Interviewer: The target is a pyridoxamine 5'-phosphate oxidase family protein from Pseudomonas.

Its sequence is: MIEITADMEVIIKQAILSSVVTFNENGTPNVSLKASLTVVSGGLYFIDIASPQTILNLRLNPAVEINVIDITQRRGYRFKGRALILLSNEDEFLVIANWVRAANGPEHPVHHVIKIEATSITPLLSPARVYGQSSSKSK

The starting minibinder is: SEFFSDEEIRKALENAIKEEIEFIKELLENGMKEEAKALLSALAAFVYGLFDVENFKKMLKEKGIDFDDLN

The two are predicted to dock like this:
Amino acid sequence: MIEITADMEVIIKQAILSSVVTFNENGTPNVSLKASLTVVSGGLYFIDIASPQTILNLRLNPAVEINVIDITQRRGYRFKGRALILLSNEDEFLVIANWVRAANGPEHPVHHVIKIEATSITPLLSPARVYGQSSSKSK
Amino acid sequence: SEFFSDEEIRKALENAIKEEIEFIKELLENGMKEEAKALLSALAAFVYGLFDVENFKKMLKEKGIDFDDLN
């Protein structure tokens, strides 16, 4: 298991948004933007409220890529691994749901809790280098 | 190891950004201006990290949002 370091936690907090990349059935990528990526007791999670394509994709293929960038520091991390959709009756689901509600309010919806088992973590440098530059460069 | 090419990810990311912009538009239509501004600022920071700012401004204009008016 790859360790989530304190620096990664800081970057995740500072980034606010993350990209969650999953496999569509036809092999193309689906991306959703999440503000809920968080680290709890060394585990990496996000919650889902309204991204049905992400959830459908993960049920068929648990492979996931997550990118976070702190623009202020001009660096971030790419997490690659497998997603586990926690069942709502699991203790781990309840712990994460309670943590989310403590941070966001007792009525904050928690439809799915997704745990990320990272198999590769790559540091990301400079915002322009994550996915290369846009092919439609302005002139 | 890369799951996808940069171009595949960039196209999918453009779609995700457009979806987020649509949600910002919904916030504005519901009179939630401060929430919309906060989310747009976070989205702009995210885009600067991963993407071409001028392309982002074009996507906002397609949805009726002028990025420069919010600064």

Designer: None of these binders has been made or tested; all structures and outcomes are predictions.

Interviewer: Does the binder gain or lose affinity on mutating phenylalanine 4 to tyrosine, arginine 10 to glutamate and alanine 42 to arginine?

Designer: Neither; predicted affinity is about the same. Neither design settles convincingly on the target, so there are no contacts to compare. The starting design stays.

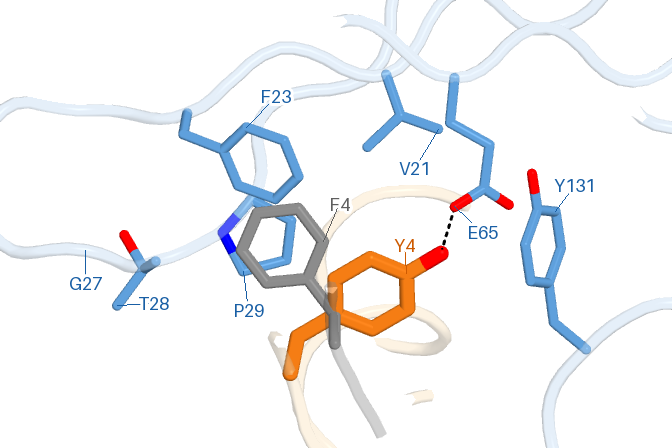
Phenylalanine 4 to tyrosine, with the old side chain gray, the new one orange, and target residues, including Phe23 and Pro29, blue. These views use one predicted model apiece and draw its polar contacts as dashes; the text counts only contacts that most of the models share.

Interviewer: How would you characterise isoleucine 9 to lysine with phenylalanine 46 to leucine?

Designer: Predicted binding is impaired, and both are dropped. One adds charge to the first helix and the other takes a ring from the second, but without a reliable placement, contacts can't explain the loss.

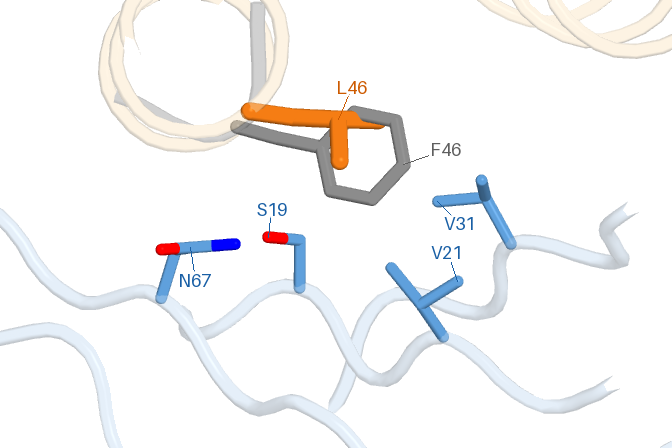
Phenylalanine 46 to leucine, with the old binder laid onto the new pose, by target Ser19, Val21 and Val31.

Interviewer: Would switching glutamate 2 to serine and tyrosine 48 to glutamate improve the binder?

Designer: Yes, it's a predicted improvement and becomes the best design so far. The binder now has a credible position: its Ser2, in the opening loop, hydrogen-bonds to target Glu65, while its Glu48, in the second helix, rests against target Ile71. Removing a negative charge near Glu65 may help, though the mutations aren't separated.

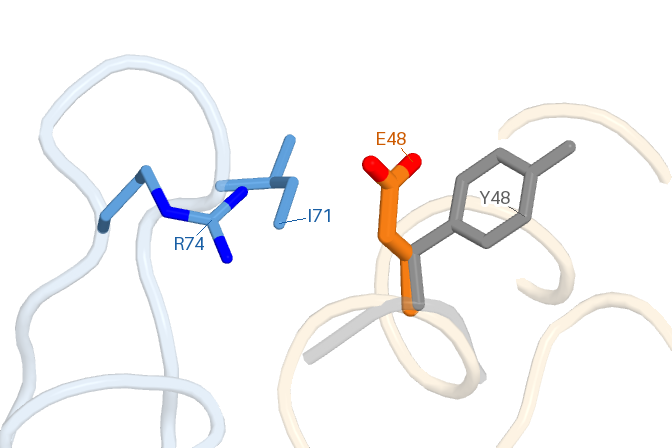
Tyrosine 48 to glutamate, with target Ile71 and Arg74.

Interviewer: Do leucine 13 to asparagine, leucine 43 to asparagine and leucine 50 to histidine enhance binding?

Designer: No, they sharply reduce modelled binding. Binder Leu13 lies against target Tyr131, Leu43 against target Leu17, and Leu50 against target Ile69, Val130 and Tyr131. With all three polar, the binder has no clear placement, perhaps because too much greasy surface disappears at once. The leucines stay.

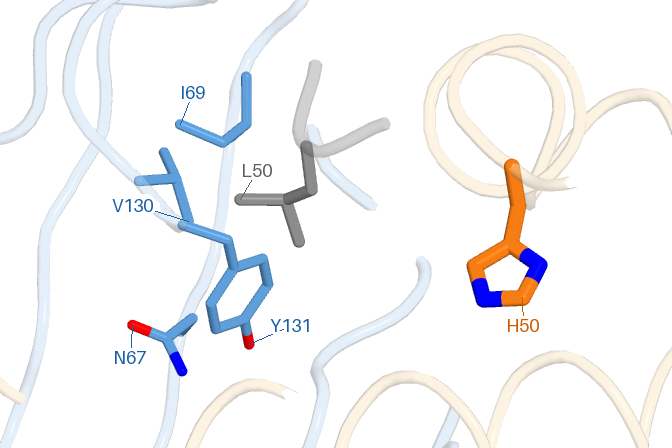
Leucine 50 to histidine, laid onto the earlier design's pose, with target Ile69, Val130 and Tyr131.

Interviewer: Is affinity gained or lost with alanine 12 to isoleucine and alanine 42 to isoleucine?

Designer: Much predicted affinity is lost, so neither is kept. Binder Ala12 nestles against target Pro29 and Val31, and binder Ala42 against target Ile16 and Leu17. The variant has no dependable fit, which suggests that branched bulk crowds at least one site.

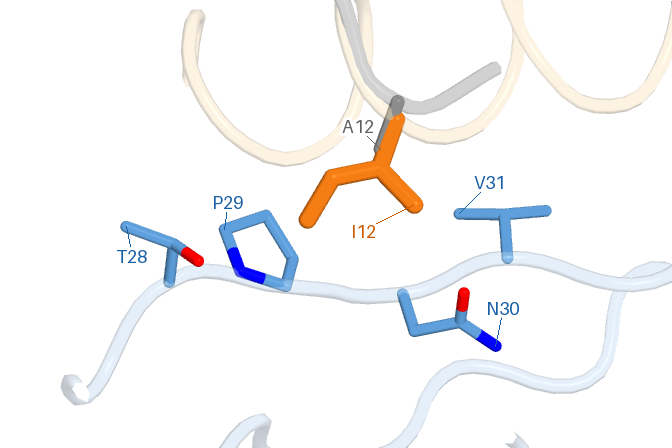
Alanine 12 to isoleucine, laid onto the earlier design's pose, with target Pro29 and Val31.

Interviewer: What is the outcome of alanine 16 to leucine with alanine 45 to phenylalanine?

Designer: Computed binding is weaker, and the alanines remain. Binder Ala16 meets target Val31, and binder Ala45 meets target Ile71. With the larger residues the placement becomes uncertain; they may hold the helices away from the surface.

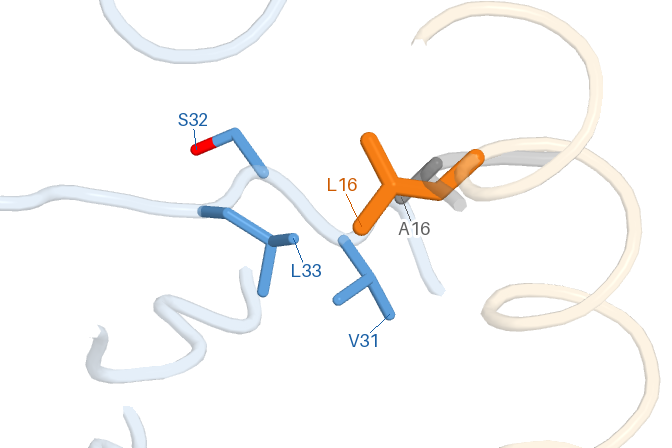
Alanine 16 to leucine, with target Val31, Ser32 and Leu33.

Interviewer: Would arginine 10 to tyrosine and alanine 42 to methionine improve on the best design so far?

Designer: Yes, predicted binding improves, and both carry forward. Binder Arg10 only grazes target Tyr131 and Gln133, whereas the tyrosine lies against target Ser136. Binder Met42 keeps target Ile16 but gives up Leu17. The binder's Asp6, Leu43 and Leu50 also lose their respective contacts with target Tyr131, Leu17 and Val130, so contacts don't readily explain the gain.

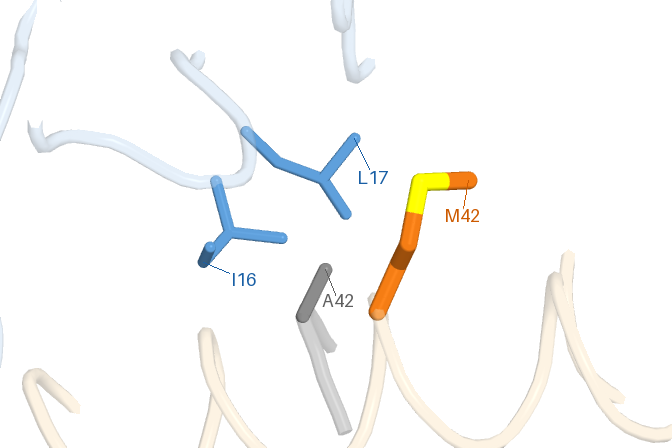
Alanine 42 to methionine, with target Ile16 and Leu17.

Interviewer: Is binding enhanced by alanine 45 to methionine and phenylalanine 51 to tyrosine?

Designer: No, it's predicted to be essentially unaltered, so neither is adopted. Glancing contacts become fuller ones, binder Met45 with target Ile16 and binder Tyr51 with target Arg74. However, binder Phe3 loses target Ala63, which may offset them.

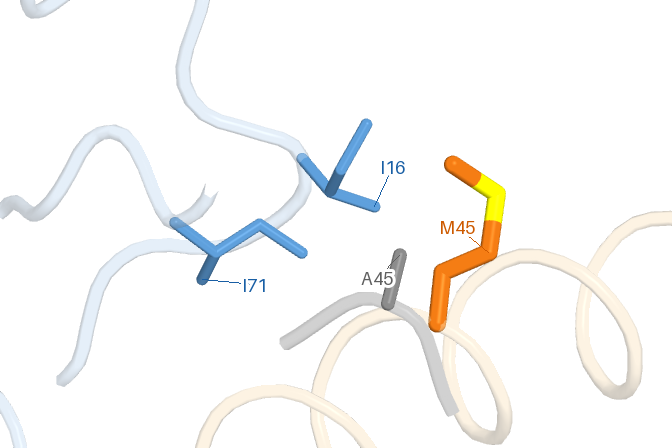
Alanine 45 to methionine, with target Ile16 and Ile71.

Interviewer: Does affinity rise or fall with tyrosine 10 to tryptophan and methionine 42 to phenylalanine?

Designer: Predicted affinity falls steeply. Binder Tyr10 touches target Ser136 and binder Met42 touches target Ile16, but the variant can't be placed reliably. The bigger ring at 10 may not fit, or a rigid ring at 42 may adapt less well than flexible methionine. Both mutations are discarded.

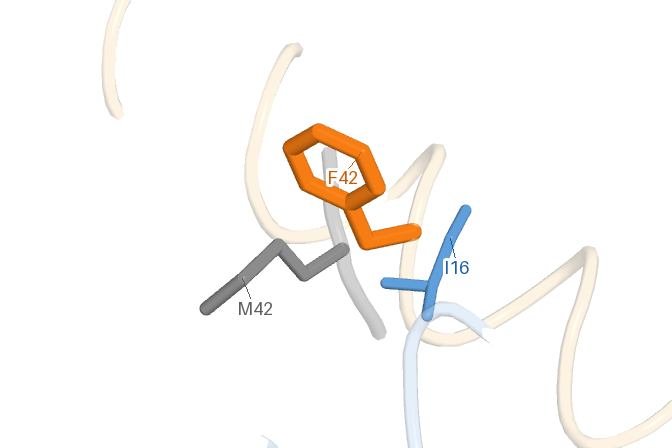
Methionine 42 to phenylalanine, with target Ile16.

Interviewer: Describe the outcome of glycine 49 to alanine with valine 53 to methionine.

Designer: Modelled binding improves, making this the best design so far. Binder Gly49 hardly reaches target Ile71, while alanine sits against target Ile69 and may also steady the second helix. Binder Leu13, Phe46 and Glu48 gain contacts with target Val31, Ser19 and Ile71, respectively. Position 53, in the binder's third helix, has no lasting contact either way, though an indirect contribution is possible.

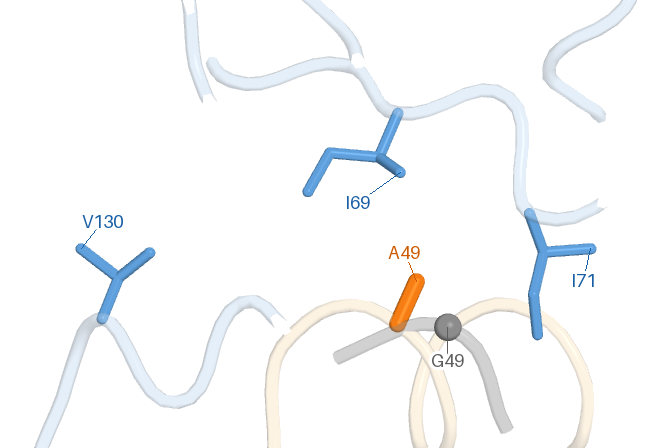
Glycine 49 to alanine, with target Ile69, Ile71 and Val130.

Interviewer: Would alanine 12 to valine, leucine 13 to lysine and glutamate 20 to glutamine be a step forward?

Designer: No, they're a large predicted setback and aren't kept. In the binder's first helix, Ala12 contacts target Pro29 and Val31, Leu13 contacts target Val31 and Tyr131, and Glu20 skims target Leu33. The variant loses its defined position, plausibly through crowding at 12 or a charge against nonpolar surface at 13.

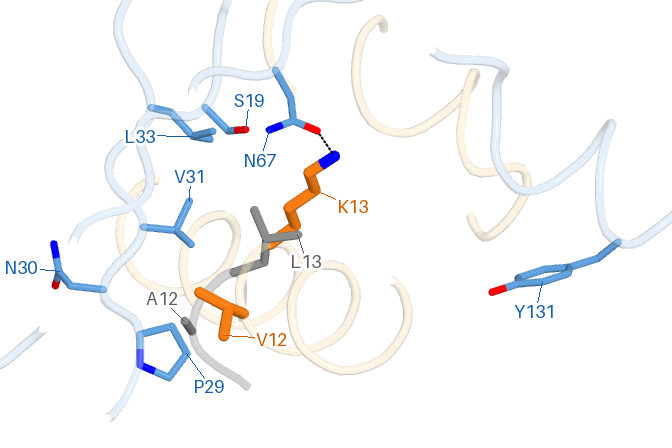
Leucine 13 to lysine and alanine 12 to valine, with target Pro29, Val31 and Tyr131.

Interviewer: Do alanine 16 to valine and leucine 43 to valine strengthen binding?

Designer: No, expected binding is far weaker, so both are dropped. Binder Ala16 sits on target Val31, while binder Leu43 only brushes target Leu17 and Leu33. No convincing arrangement survives. As with leucine at 16, lack of room is a plausible cause, but each design also carries another mutation.

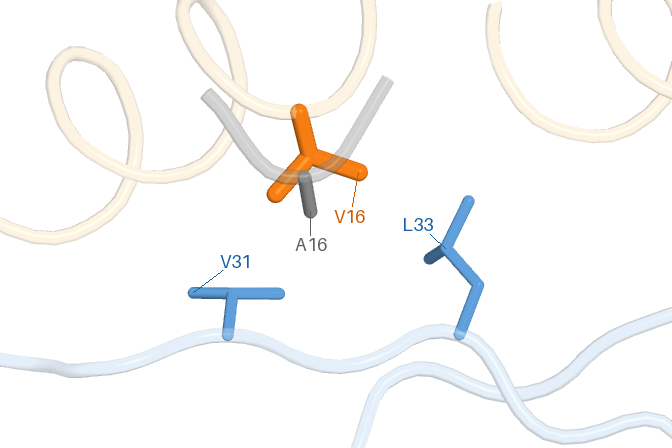
Alanine 16 to valine, with target Val31 and Leu33.

Interviewer: Does the binder gain or lose affinity with leucine 50 to asparagine, leucine 70 to methionine and asparagine 71 to serine?

Designer: It gains a great deal of predicted affinity and becomes the best design so far. Binder Leu50 contacts target Asn67 and Ile69; asparagine keeps only Ile69. Binder Asp52 picks up target Tyr131, while binder Ile9 loses target Pro29 and Tyr131, and binder Leu13 loses target Val31. The binder's tail positions 70 and 71 make no stable contact before or after. The binder may shift, but these contacts don't account for so large a gain.

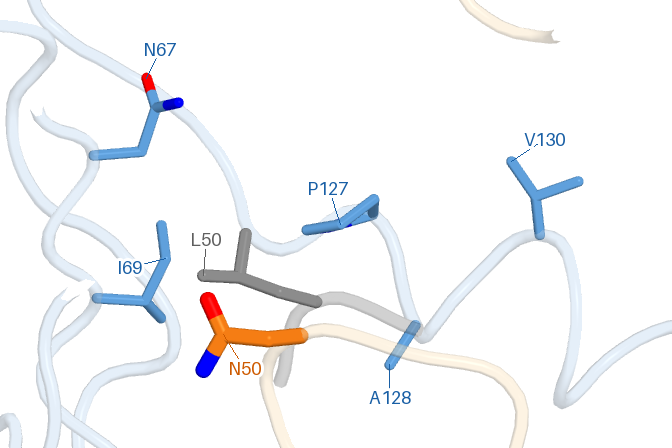
Leucine 50 to asparagine, with target Asn67, Ile69 and Pro127.

Interviewer: How does binding respond to serine 1 to alanine, leucine 13 to alanine and phenylalanine 51 to lysine?

Designer: It's predicted to be severely impaired, and none is kept. Binder Ser1 has a backbone hydrogen bond to target Lys80, which alanine could in principle retain. Binder Leu13 just grazes target Val31 and Leu33, as binder Phe51 does target Ala128 and Tyr131. Yet the variant has no trustworthy placement, so these hydrophobic residues may support the binder's own fold.

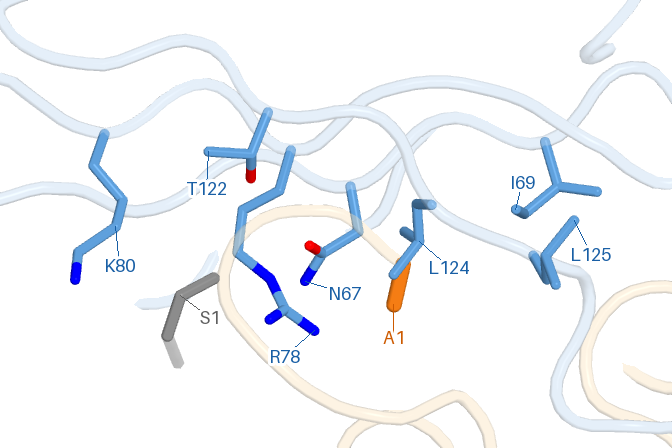
Serine 1 to alanine, laid onto the earlier design's pose, with target Arg78, Lys80 and Thr122.

Interviewer: Would phenylalanine 4 to leucine and isoleucine 9 to valine give a better binder?

Designer: No, they're a major predicted setback and are left behind. Binder Phe4 spans target Val21, Phe23, Thr28 and Pro29; leucine reaches only Phe23 and Pro29. Binder Ile9 presses on target Val21, which valine scarcely reaches. The binder also loses the hydrogen bonds from its Ser1 and Ser2, and its Phe3 leaves target Phe23. The smaller side chains seem to underfill this patch and loosen the loop.

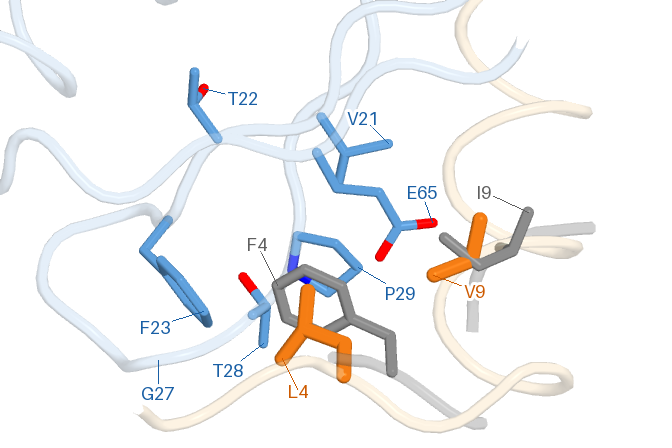
Phenylalanine 4 to leucine and isoleucine 9 to valine, with target Val21, Phe23 and Pro29.

Interviewer: Do isoleucine 9 to leucine and glutamate 48 to threonine enhance binding?

Designer: No, computed binding is about level, so the best design so far stands. Leucine, the same size as isoleucine, still meets target Val21. Binder position 48 keeps its backbone hydrogen bond to target Arg74, which probably explains why threonine is tolerated.

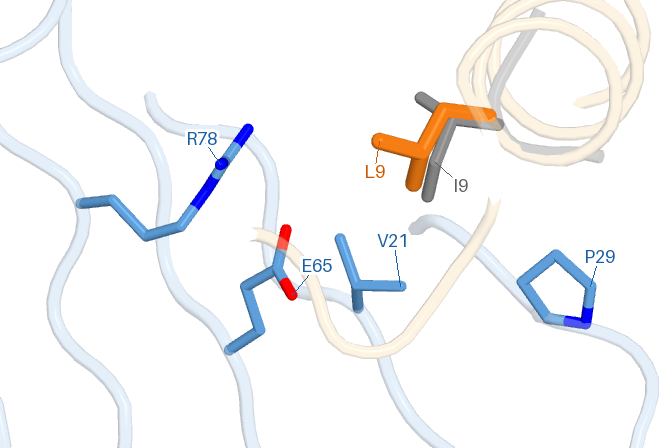
Isoleucine 9 to leucine, with target Val21 and Pro29.

Interviewer: Is affinity gained or lost with serine 2 to glutamate and tyrosine 10 to phenylalanine?

Designer: Predicted affinity is lost, and neither is kept. Binder Glu2 forfeits serine's hydrogen bond to target Glu65 and merely brushes target Phe23, while binder Phe10 lacks tyrosine's contact with target Tyr131. Binder Phe4 gains target Thr22, but binder Ser1 and Phe3 lose their backbone hydrogen bonds, and binder Asp52 leaves Tyr131. Repulsion between the glutamates would fit the earlier gain with serine, though the missing tyrosine hydroxyl may matter too.

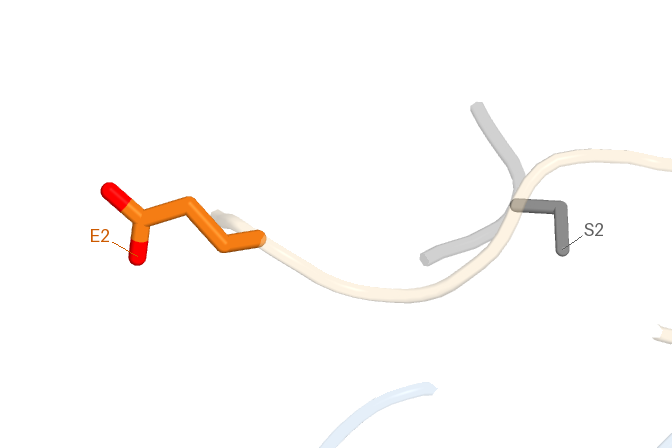
Serine 2 to glutamate, with the old binder laid onto the new pose and no target residue close enough to draw.

Interviewer: Which design is best overall?

Designer: The one carrying Ser2, Tyr10, Met42, Glu48, Ala49, Asn50, Met53, Met70 and Ser71. It's predicted to bind far better than the start, with a confidently modelled interface.

Its sequence is: SSFFSDEEIYKALENAIKEEIEFIKELLENGMKEEAKALLSMLAAFVEANFDMENFKKMLKEKGIDFDDMS

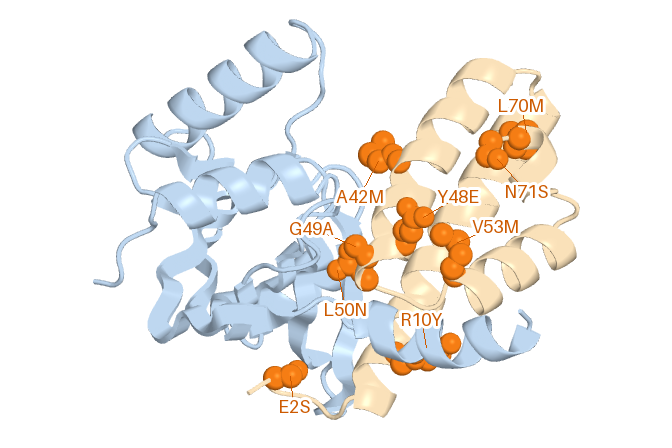
The final complex, with the target pale blue, the binder pale orange and side chains that differ from the start as orange spheres.

Interviewer: What does this target want from a binder?

Designer: The predictions favor an opening loop hydrogen-bonded to target Glu65 and Lys80, with small, polar Ser2 and aromatic Phe3 and Phe4 around target Phe23. In the first helix, they favor isoleucine or leucine at 9 against target Val21, tyrosine at 10 against target Tyr131, and alanines at 12 and 16 over target Val31.

In the second helix, they favor flexible Met42 and aromatic Phe46 across the target's hydrophobic Ile16, Leu17 and Leu33, and compact Ala49 and Asn50 against target Ile71 and Ile69. Backbone hydrogen bonds link binder positions 48 and 49 to target Arg74 and Ser126, and binder Asp52 meets target Tyr131.

The predictions discourage glutamate at binder position 2, smaller residues at 4 and 9, bulk at 12 and 16, isoleucine or phenylalanine at 42, and small or polar replacements for Leu13. Because every design combines mutations, each preference is an inference.